# Fitting a nanobody to a thioredoxin-family surface

How does a protein grip a surface that mixes aromatic rings, exposed backbone and scattered charges? Rings need nonpolar company, while polar groups give up water on binding and need suitable partners in return. This is the problem posed by our target, a thiol-disulfide isomerase/thioredoxin from Bacteroidota.

Target sequence: MKKLILITFLLASILTNAQSSNDDYAKSSVLKIGDSFPIFNYLDKDGKSHESSEFKGKVILINFFATWCGPCMIEMPLLEKEIWEPYKSNNNFKLISFGRDHSLNEINNFIKLKNFNFEICPDKGKLIYNQFATQYIPRNYLVDKNGKIIYISVGYSDEDFKILKGKIKSLL

The binder is a nanobody (VHH) of 115 residues.

Starting sequence: QVQLQESGGGLVQPGGSLRLSCAASGSSSIIYFMGWYRQPPGKQREWVATIYKPGRTYYADSVKGRFAISRDNAKNTVYLQMNDLKPEDTAVYYCNADYSDGHSWGQGTQVTVSS

Co-folded model of the target and the binder:
Amino acid sequence: MKKLILITFLLASILTNAQSSNDDYAKSSVLKIGDSFPIFNYLDKDGKSHESSEFKGKVILINFFATWCGPCMIEMPLLEKEIWEPYKSNNNFKLISFGRDHSLNEINNFIKLKNFNFEICPDKGKLIYNQFATQYIPRNYLVDKNGKIIYISVGYSDEDFKILKGKIKSLL
Amino acid sequence: QVQLQESGGGLVQPGGSLRLSCAASGSSSIIYFMGWYRQPPGKQREWVATIYKPGRTYYADSVKGRFAISRDNAKNTVYLQMNDLKPEDTAVYYCNADYSDGHSWGQGTQVTVSS
């Protein structure tokens, strides 16, 4: 009876923590699965202005990170190796990362330091991030060819990254 | 602004242990995650460990299995338990936090591992 009560307490604590984190993640998402991909302006690493409508008709992976975000530093090499490298020549695929609240100079210093080859852009003032979410990084938003958000990840886990890869493969 | 104060650094022999603390204060902002970075002598700051508000933890490969990050929500404090310390763990250790209206760094605490 005492061992069973202790096990129940530990399981309840685990379930309570998982429920609380799921609620926080849901509350932090402005855009949700099923929503349309938004139209926004952004600067590329050279400071040239673009509009997200340029991605129309593609499978789009939008990633949000920060240079001081530890889990982002685990994920971004995997984004390059396991997503960008296999799909970089596929005209139906777009990968773009935005540095939440990072200036153009901060992004260019980061690119020089890390030598990533996929597109990484500034988001000074969180002008783009705030359309997608209120908190937490890293974040991934996967958009199908019809412009609908079909998958969202918050934080990093091996399990979520495997799901993301499988969904990209199935859409391409 | 969230203010961060590290403590617990010091001199330790190889194979020894230290526990770092980082107390957060100065704001009612919700802290989404806290973490530890370190700057070895003559090198750039490198990531060590992160804990998210829900309790999920992440570690750099160089410290997995030796370091453990934890959080005491009642004290608004994050800990880094460092076991089996090696000379290459010598660095200034910095705490950081991400919260609703910004991010912050602590002042740093020195860890020296030498015989």

Numbering runs sequentially along each chain, not by an antibody scheme. Every structure and outcome here comes from computation, and none from experiment.

In the starting model, the binder's Phe33, Tyr37, Asp98 and His103 gather around target Trp68, while its CDR2 loop reaches from target Pro71 to Asp24 and Tyr25. Each mutant is made from the best design so far and compared with it.

## P54S and R56Q

What happens when CDR2 takes both P54S and R56Q? The pair is predicted to be neutral, so the starting design stays. Binder Pro54 rests against target Ser21 and Tyr25, whereas serine finds no lasting partner, and binder Tyr52 also loses its packing with target Tyr136. Neither arginine nor glutamine at 56 holds a steady contact. The lost packing seems dispensable in this pose.

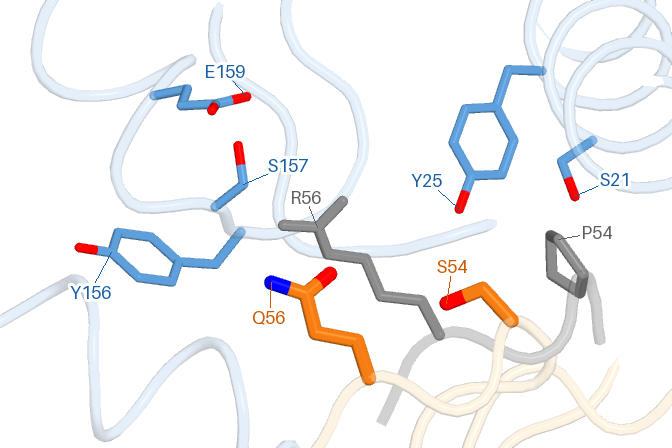
P54S and R56Q near target Ser21, Tyr25 and Tyr156, with old side chains gray, new ones orange and target residues blue. In every panel, a dashed line is a polar contact in that particular model; a bond that most other predictions lack is treated as absent in the text.

## D98W

How does D98W fare in CDR3? It is predicted to be strongly deleterious and is dropped. Binder Asp98 lies against target Trp68 and forms a salt bridge with target Arg100. With tryptophan, the nanobody cannot be placed reliably. Lost charge and added bulk are both plausible causes.

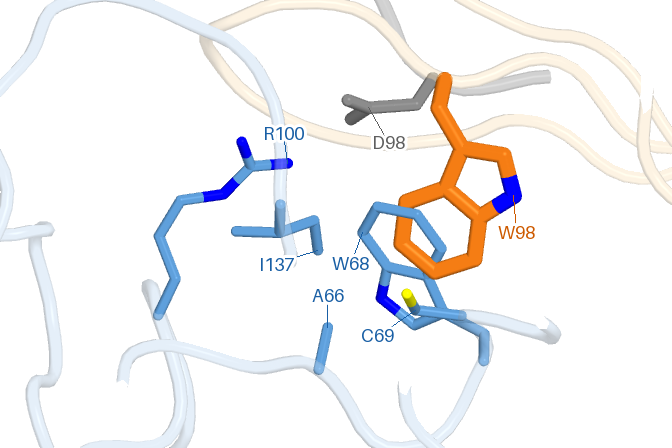
D98W laid onto the earlier pose, near target Trp68, Cys69 and Arg100.

## P54T

What does P54T do in CDR2? Its predicted effect is negligible, and proline stays. Threonine only grazes target Ser21 and Tyr25, where the proline ring sits snugly, again suggesting that this packing adds little.

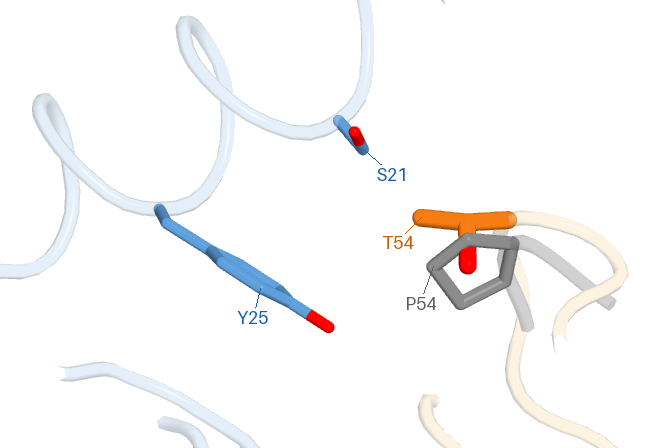
P54T beside target Ser21 and Tyr25.

## K53R and Y59E

What about K53R and Y59E together in CDR2? The predicted effect is positive, and this mutant becomes the best design so far. Binder Lys53 has a salt bridge to target Asp24 and Tyr59 brushes target Ile74, yet neither new residue keeps a steady contact.

Instead, the nanobody shifts. Its Phe33 gains target Pro71 but leaves Ile137, its Tyr37 meets target Thr67, and its Gln44 hydrogen-bonds to the backbone of target Asn109. Binder Tyr32 lets go of target Gln135. The gain may come from this repositioning, but neither replacement can be credited alone.

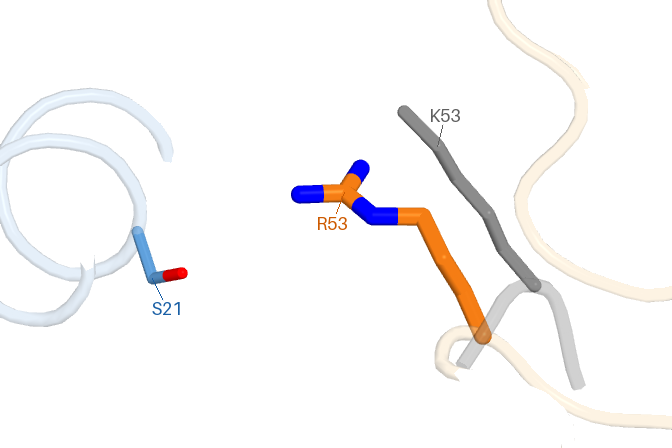
K53R near target Ser21, with the old binder laid onto the new pose.

## Y58F

Where does Y58F, also in CDR2, take the design? The replacement is predicted to be severely deleterious, so tyrosine remains. In the current pose, binder Tyr58 leans on target Ile74. Phenylalanine meets target Tyr156 instead as the nanobody moves, and framework contacts disappear: Tyr37 with target Thr67 and the Cys69 backbone, and Gln44 with target Leu113. The hydroxyl may help set the orientation, although the contacts of Tyr58 in this pose do not show how.

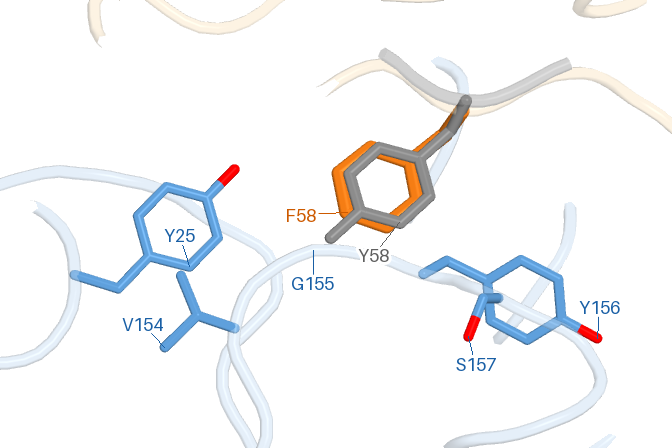
Y58F near target Tyr25, Gly155 and Tyr156, with the old binder laid onto the new pose.

## Y32P

What follows from Y32P in CDR1? The predicted effect is large and positive, and the mutant takes over as the best design so far. Binder Tyr32 touches and hydrogen-bonds to target Tyr136. Proline gives up that bond but nestles against both Gln135 and Tyr136.

The pose moves again. Binder Trp47 gains target Pro71, and binder Tyr52 gains target Tyr25 and Tyr136. Meanwhile, binder Phe33 leaves target Cys69 and Pro71, and binder Tyr37 loses a bond to the target Thr67 backbone. Proline is compact and restricts its own backbone, so it may shape CDR1 in a way that lets neighboring aromatic residues seat better.

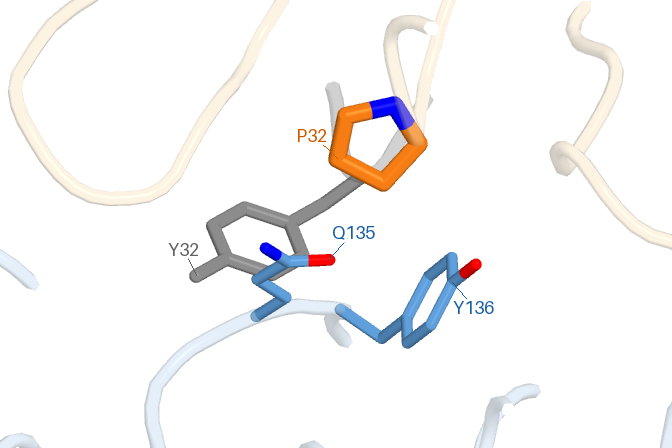
Y32P beside target Gln135 and Tyr136, with the old binder laid onto the new pose.

## F33M

How does F33M play out next door? It is predicted to be beneficial and is carried forward in the best design so far. Binder Phe33 contacts target Trp68 and Ile137; methionine keeps both and adds Tyr136. A flexible, nonpolar chain can probably follow this uneven surface more closely than a rigid ring.

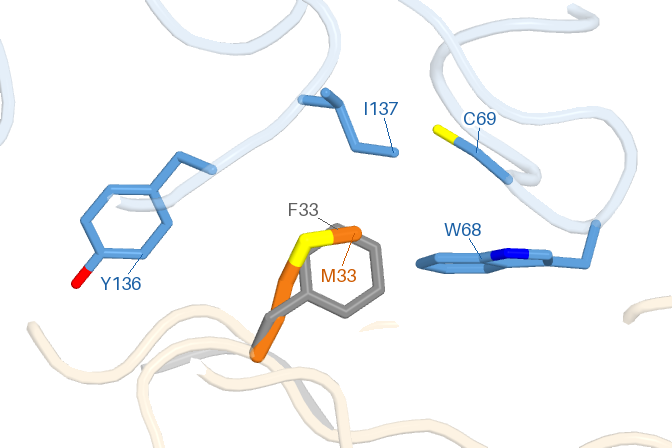
F33M among target Trp68, Cys69, Tyr136 and Ile137.

## R56Y and D98P

What if R56Y in CDR2 accompanies D98P in CDR3? The combination has a strongly negative predicted effect and is set aside. Binder Arg56 now lies along target Tyr25 and hydrogen-bonds to the Val154 backbone, while binder Asp98 meets target Trp68 and Arg100. The mutant has no trustworthy pose. Losing the salt bridge would fit the D98W result, but the tyrosine or a proline-distorted loop could also be responsible.

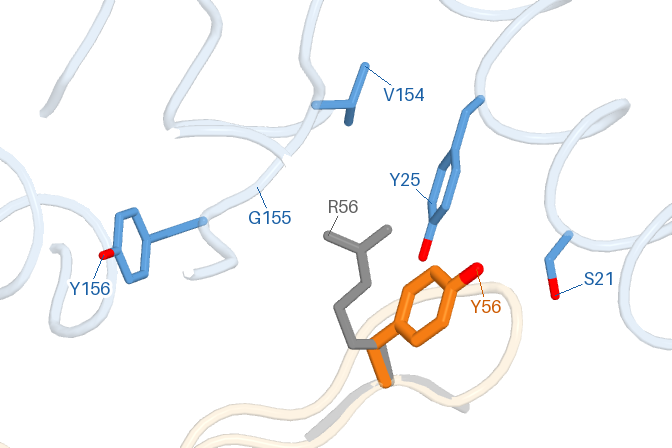
R56Y laid onto the earlier pose, near target Tyr25, Val154 and Tyr156.

## T50S

What is the effect of T50S in CDR2? The prediction is neutral, and threonine is retained. Both side chains touch target Pro71, while binder Tyr52 trades target Tyr25 for Pro71. Threonine's extra methyl group appears optional.

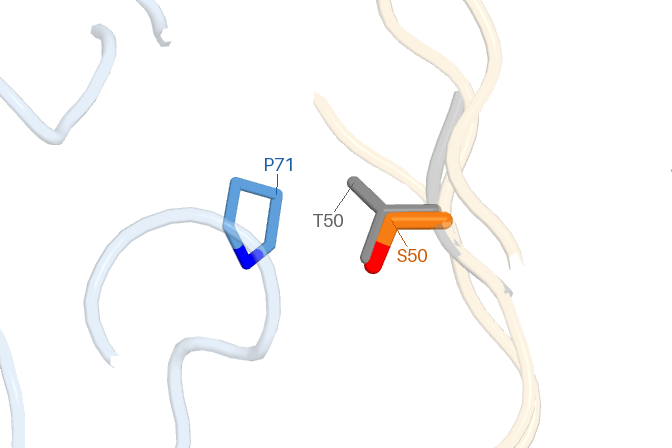
T50S beside target Pro71.

## R53K

And R53K, which returns this CDR2 position to lysine? It is predicted to be neutral, leaving arginine in place. In the present pose, binder Arg53 forms a salt bridge with target Asp24 and a hydrogen bond with target Gln135. Lysine keeps the bridge and packs against Asp24 but lacks the bond to Gln135. Either positive side chain seems adequate.

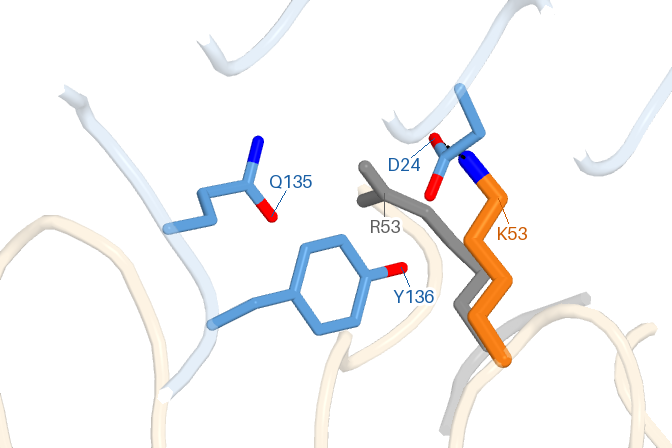
R53K near target Asp24, Gln135 and Tyr136.

## D98N

How does the design respond to D98N? The predicted effect is negative, so aspartate stays. Asparagine is nearly the same size and still rests on target Trp68, but the salt bridge to target Arg100 becomes an ordinary hydrogen bond. With shape largely preserved, the loss points to the value of the negative charge, consistent with both other replacements here.

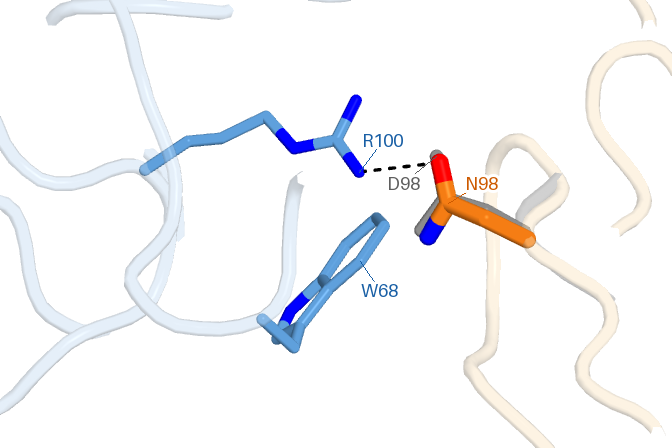
D98N beside target Trp68 and Arg100.

## Y52F

What comes of Y52F in CDR2? This replacement is predicted to be neutral and is not adopted. Phenylalanine preserves the contacts of binder Tyr52 with target Tyr25, Tyr136 and Gly155, losing the hydrogen bond to the Ile137 backbone. The ring probably does most of the work. Removing the same hydroxyl at position 58, in an earlier pose, has a very different result.

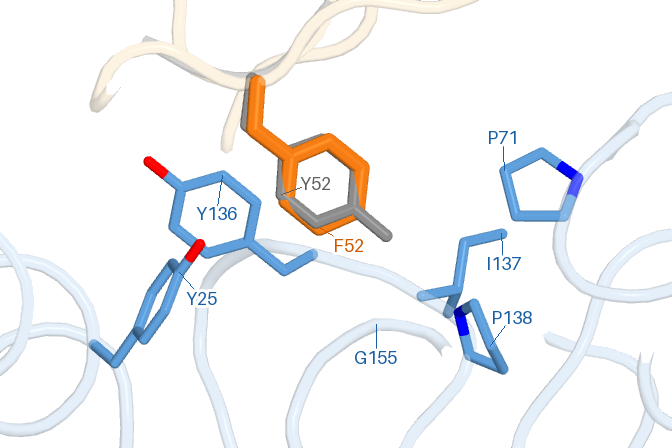
Y52F among target Tyr25, Tyr136, Ile137 and Gly155.

## S100D

What does S100D bring to CDR3? The predicted effect is about nil, and serine remains. Binder Ser100 hydrogen-bonds through its backbone to target Lys126. Aspartate keeps that bond and adds packing and a hydrogen bond with target Gln135. The cost of stripping water from a carboxylate may offset these additions.

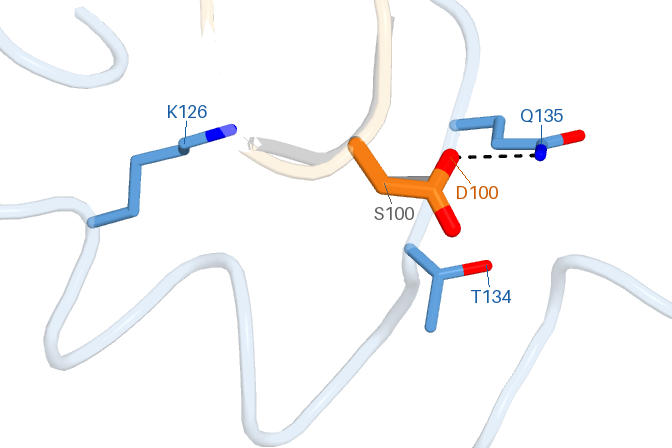
S100D near target Lys126, Thr134 and Gln135.

## P54T in the current background

How does P54T behave in the present design? It is again predicted to be neutral, and proline is kept. Both residues now contact target Ser21, Asp24 and Tyr25. Threonine adds a hydrogen bond to Tyr25, and binder Arg53 gains one to target Tyr136. Such bonds may merely substitute for bonds to water.

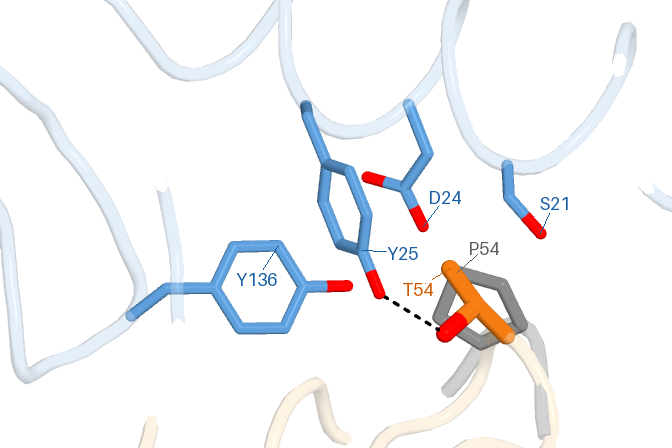
P54T near target Ser21, Asp24, Tyr25 and Tyr136.

## R56K

Where does R56K leave CDR2? With a neutral predicted effect, it does not displace arginine. Lysine gives up the close contact with target Tyr25 and the bond to the Val154 backbone, only skimming Tyr25 and Tyr156. Arginine's interactions here therefore seem nonessential.

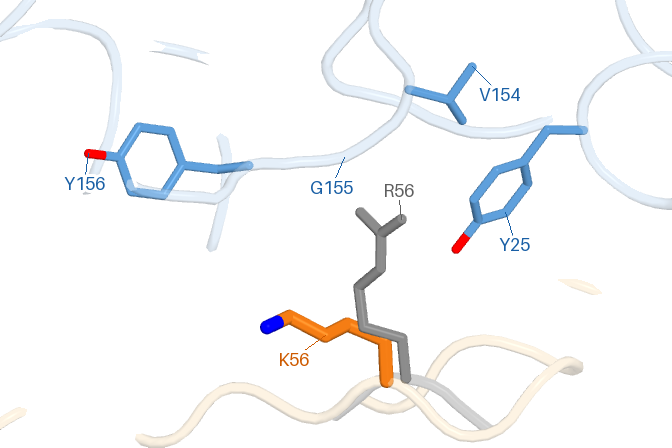
R56K near target Tyr25, Val154 and Tyr156.

## Y99F

How about Y99F in CDR3? It is predicted to be neutral, so tyrosine stays. Either ring makes only glancing contact with target Lys126, which probably leaves the hydroxyl little to do at the interface.

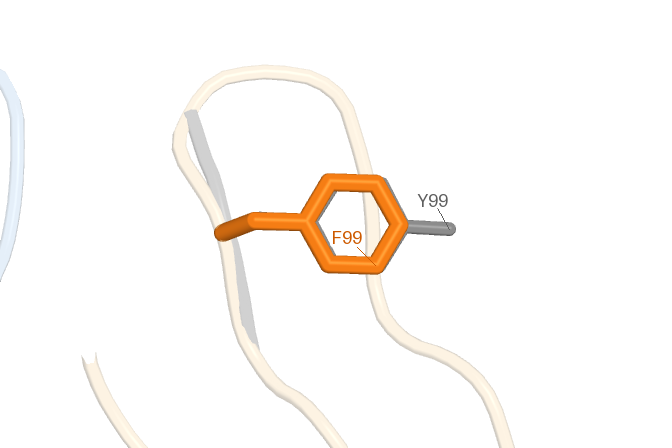
Y99F, with no target residue close enough to be drawn.

## S100F

What does S100F change in CDR3? Its predicted effect is negligible, and serine is retained. Phenylalanine keeps the backbone bond to target Lys126 and adds contact with target Thr134. Serine, aspartate and phenylalanine perform alike, plausibly because their shared interaction needs no particular side chain.

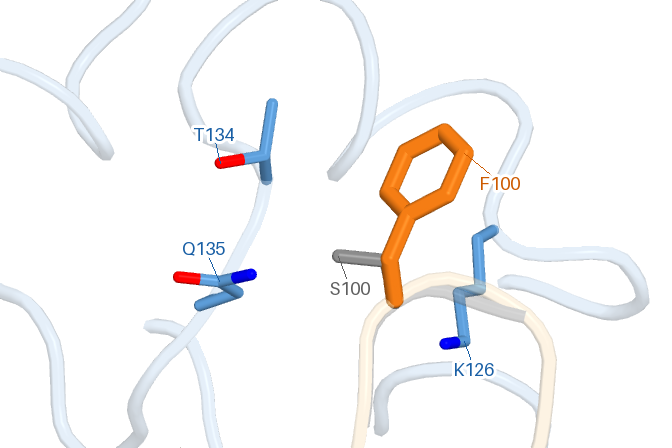
S100F near target Lys126, Thr134 and Gln135.

## What this target wants from a binder

The best design overall carries Y32P, F33M, K53R and Y59E. It is predicted to be far better than the start, and its interface is modelled with confidence.

Final sequence: QVQLQESGGGLVQPGGSLRLSCAASGSSSIIPMMGWYRQPPGKQREWVATIYRPGRTYEADSVKGRFAISRDNAKNTVYLQMNDLKPEDTAVYYCNADYSDGHSWGQGTQVTVSS

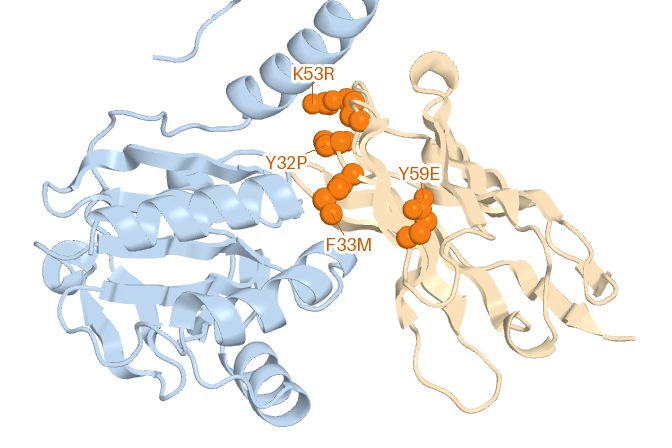
The final complex, with the target pale blue, the binder pale orange and side chains that differ from the start as orange spheres.

The predictions favor a compact proline at binder position 32, against target Gln135 and Tyr136, and a flexible methionine at 33, spanning target Trp68, Tyr136 and Ile137. They favor a small, negatively charged residue at 98, facing target Arg100, and tyrosine at 58, which ends up against target Pro71 and Tyr156 and bonded to the latter's backbone. Either tyrosine or phenylalanine serves at 52. Binder Tyr37 and His103 on target Trp68, and binder Trp47 over target Gly70, Pro71 and Ile74, complete the modelled core, though none is varied here.

There is more latitude at binder positions 50, 54, 99 and 100, and either arginine or lysine suits 53 and 56. Glu59 arrives in a beneficial pair but is never tested alone. The predictions argue against neutralizing or enlarging Asp98, against removing the Tyr58 hydroxyl, and against assuming that an added contact means a better design.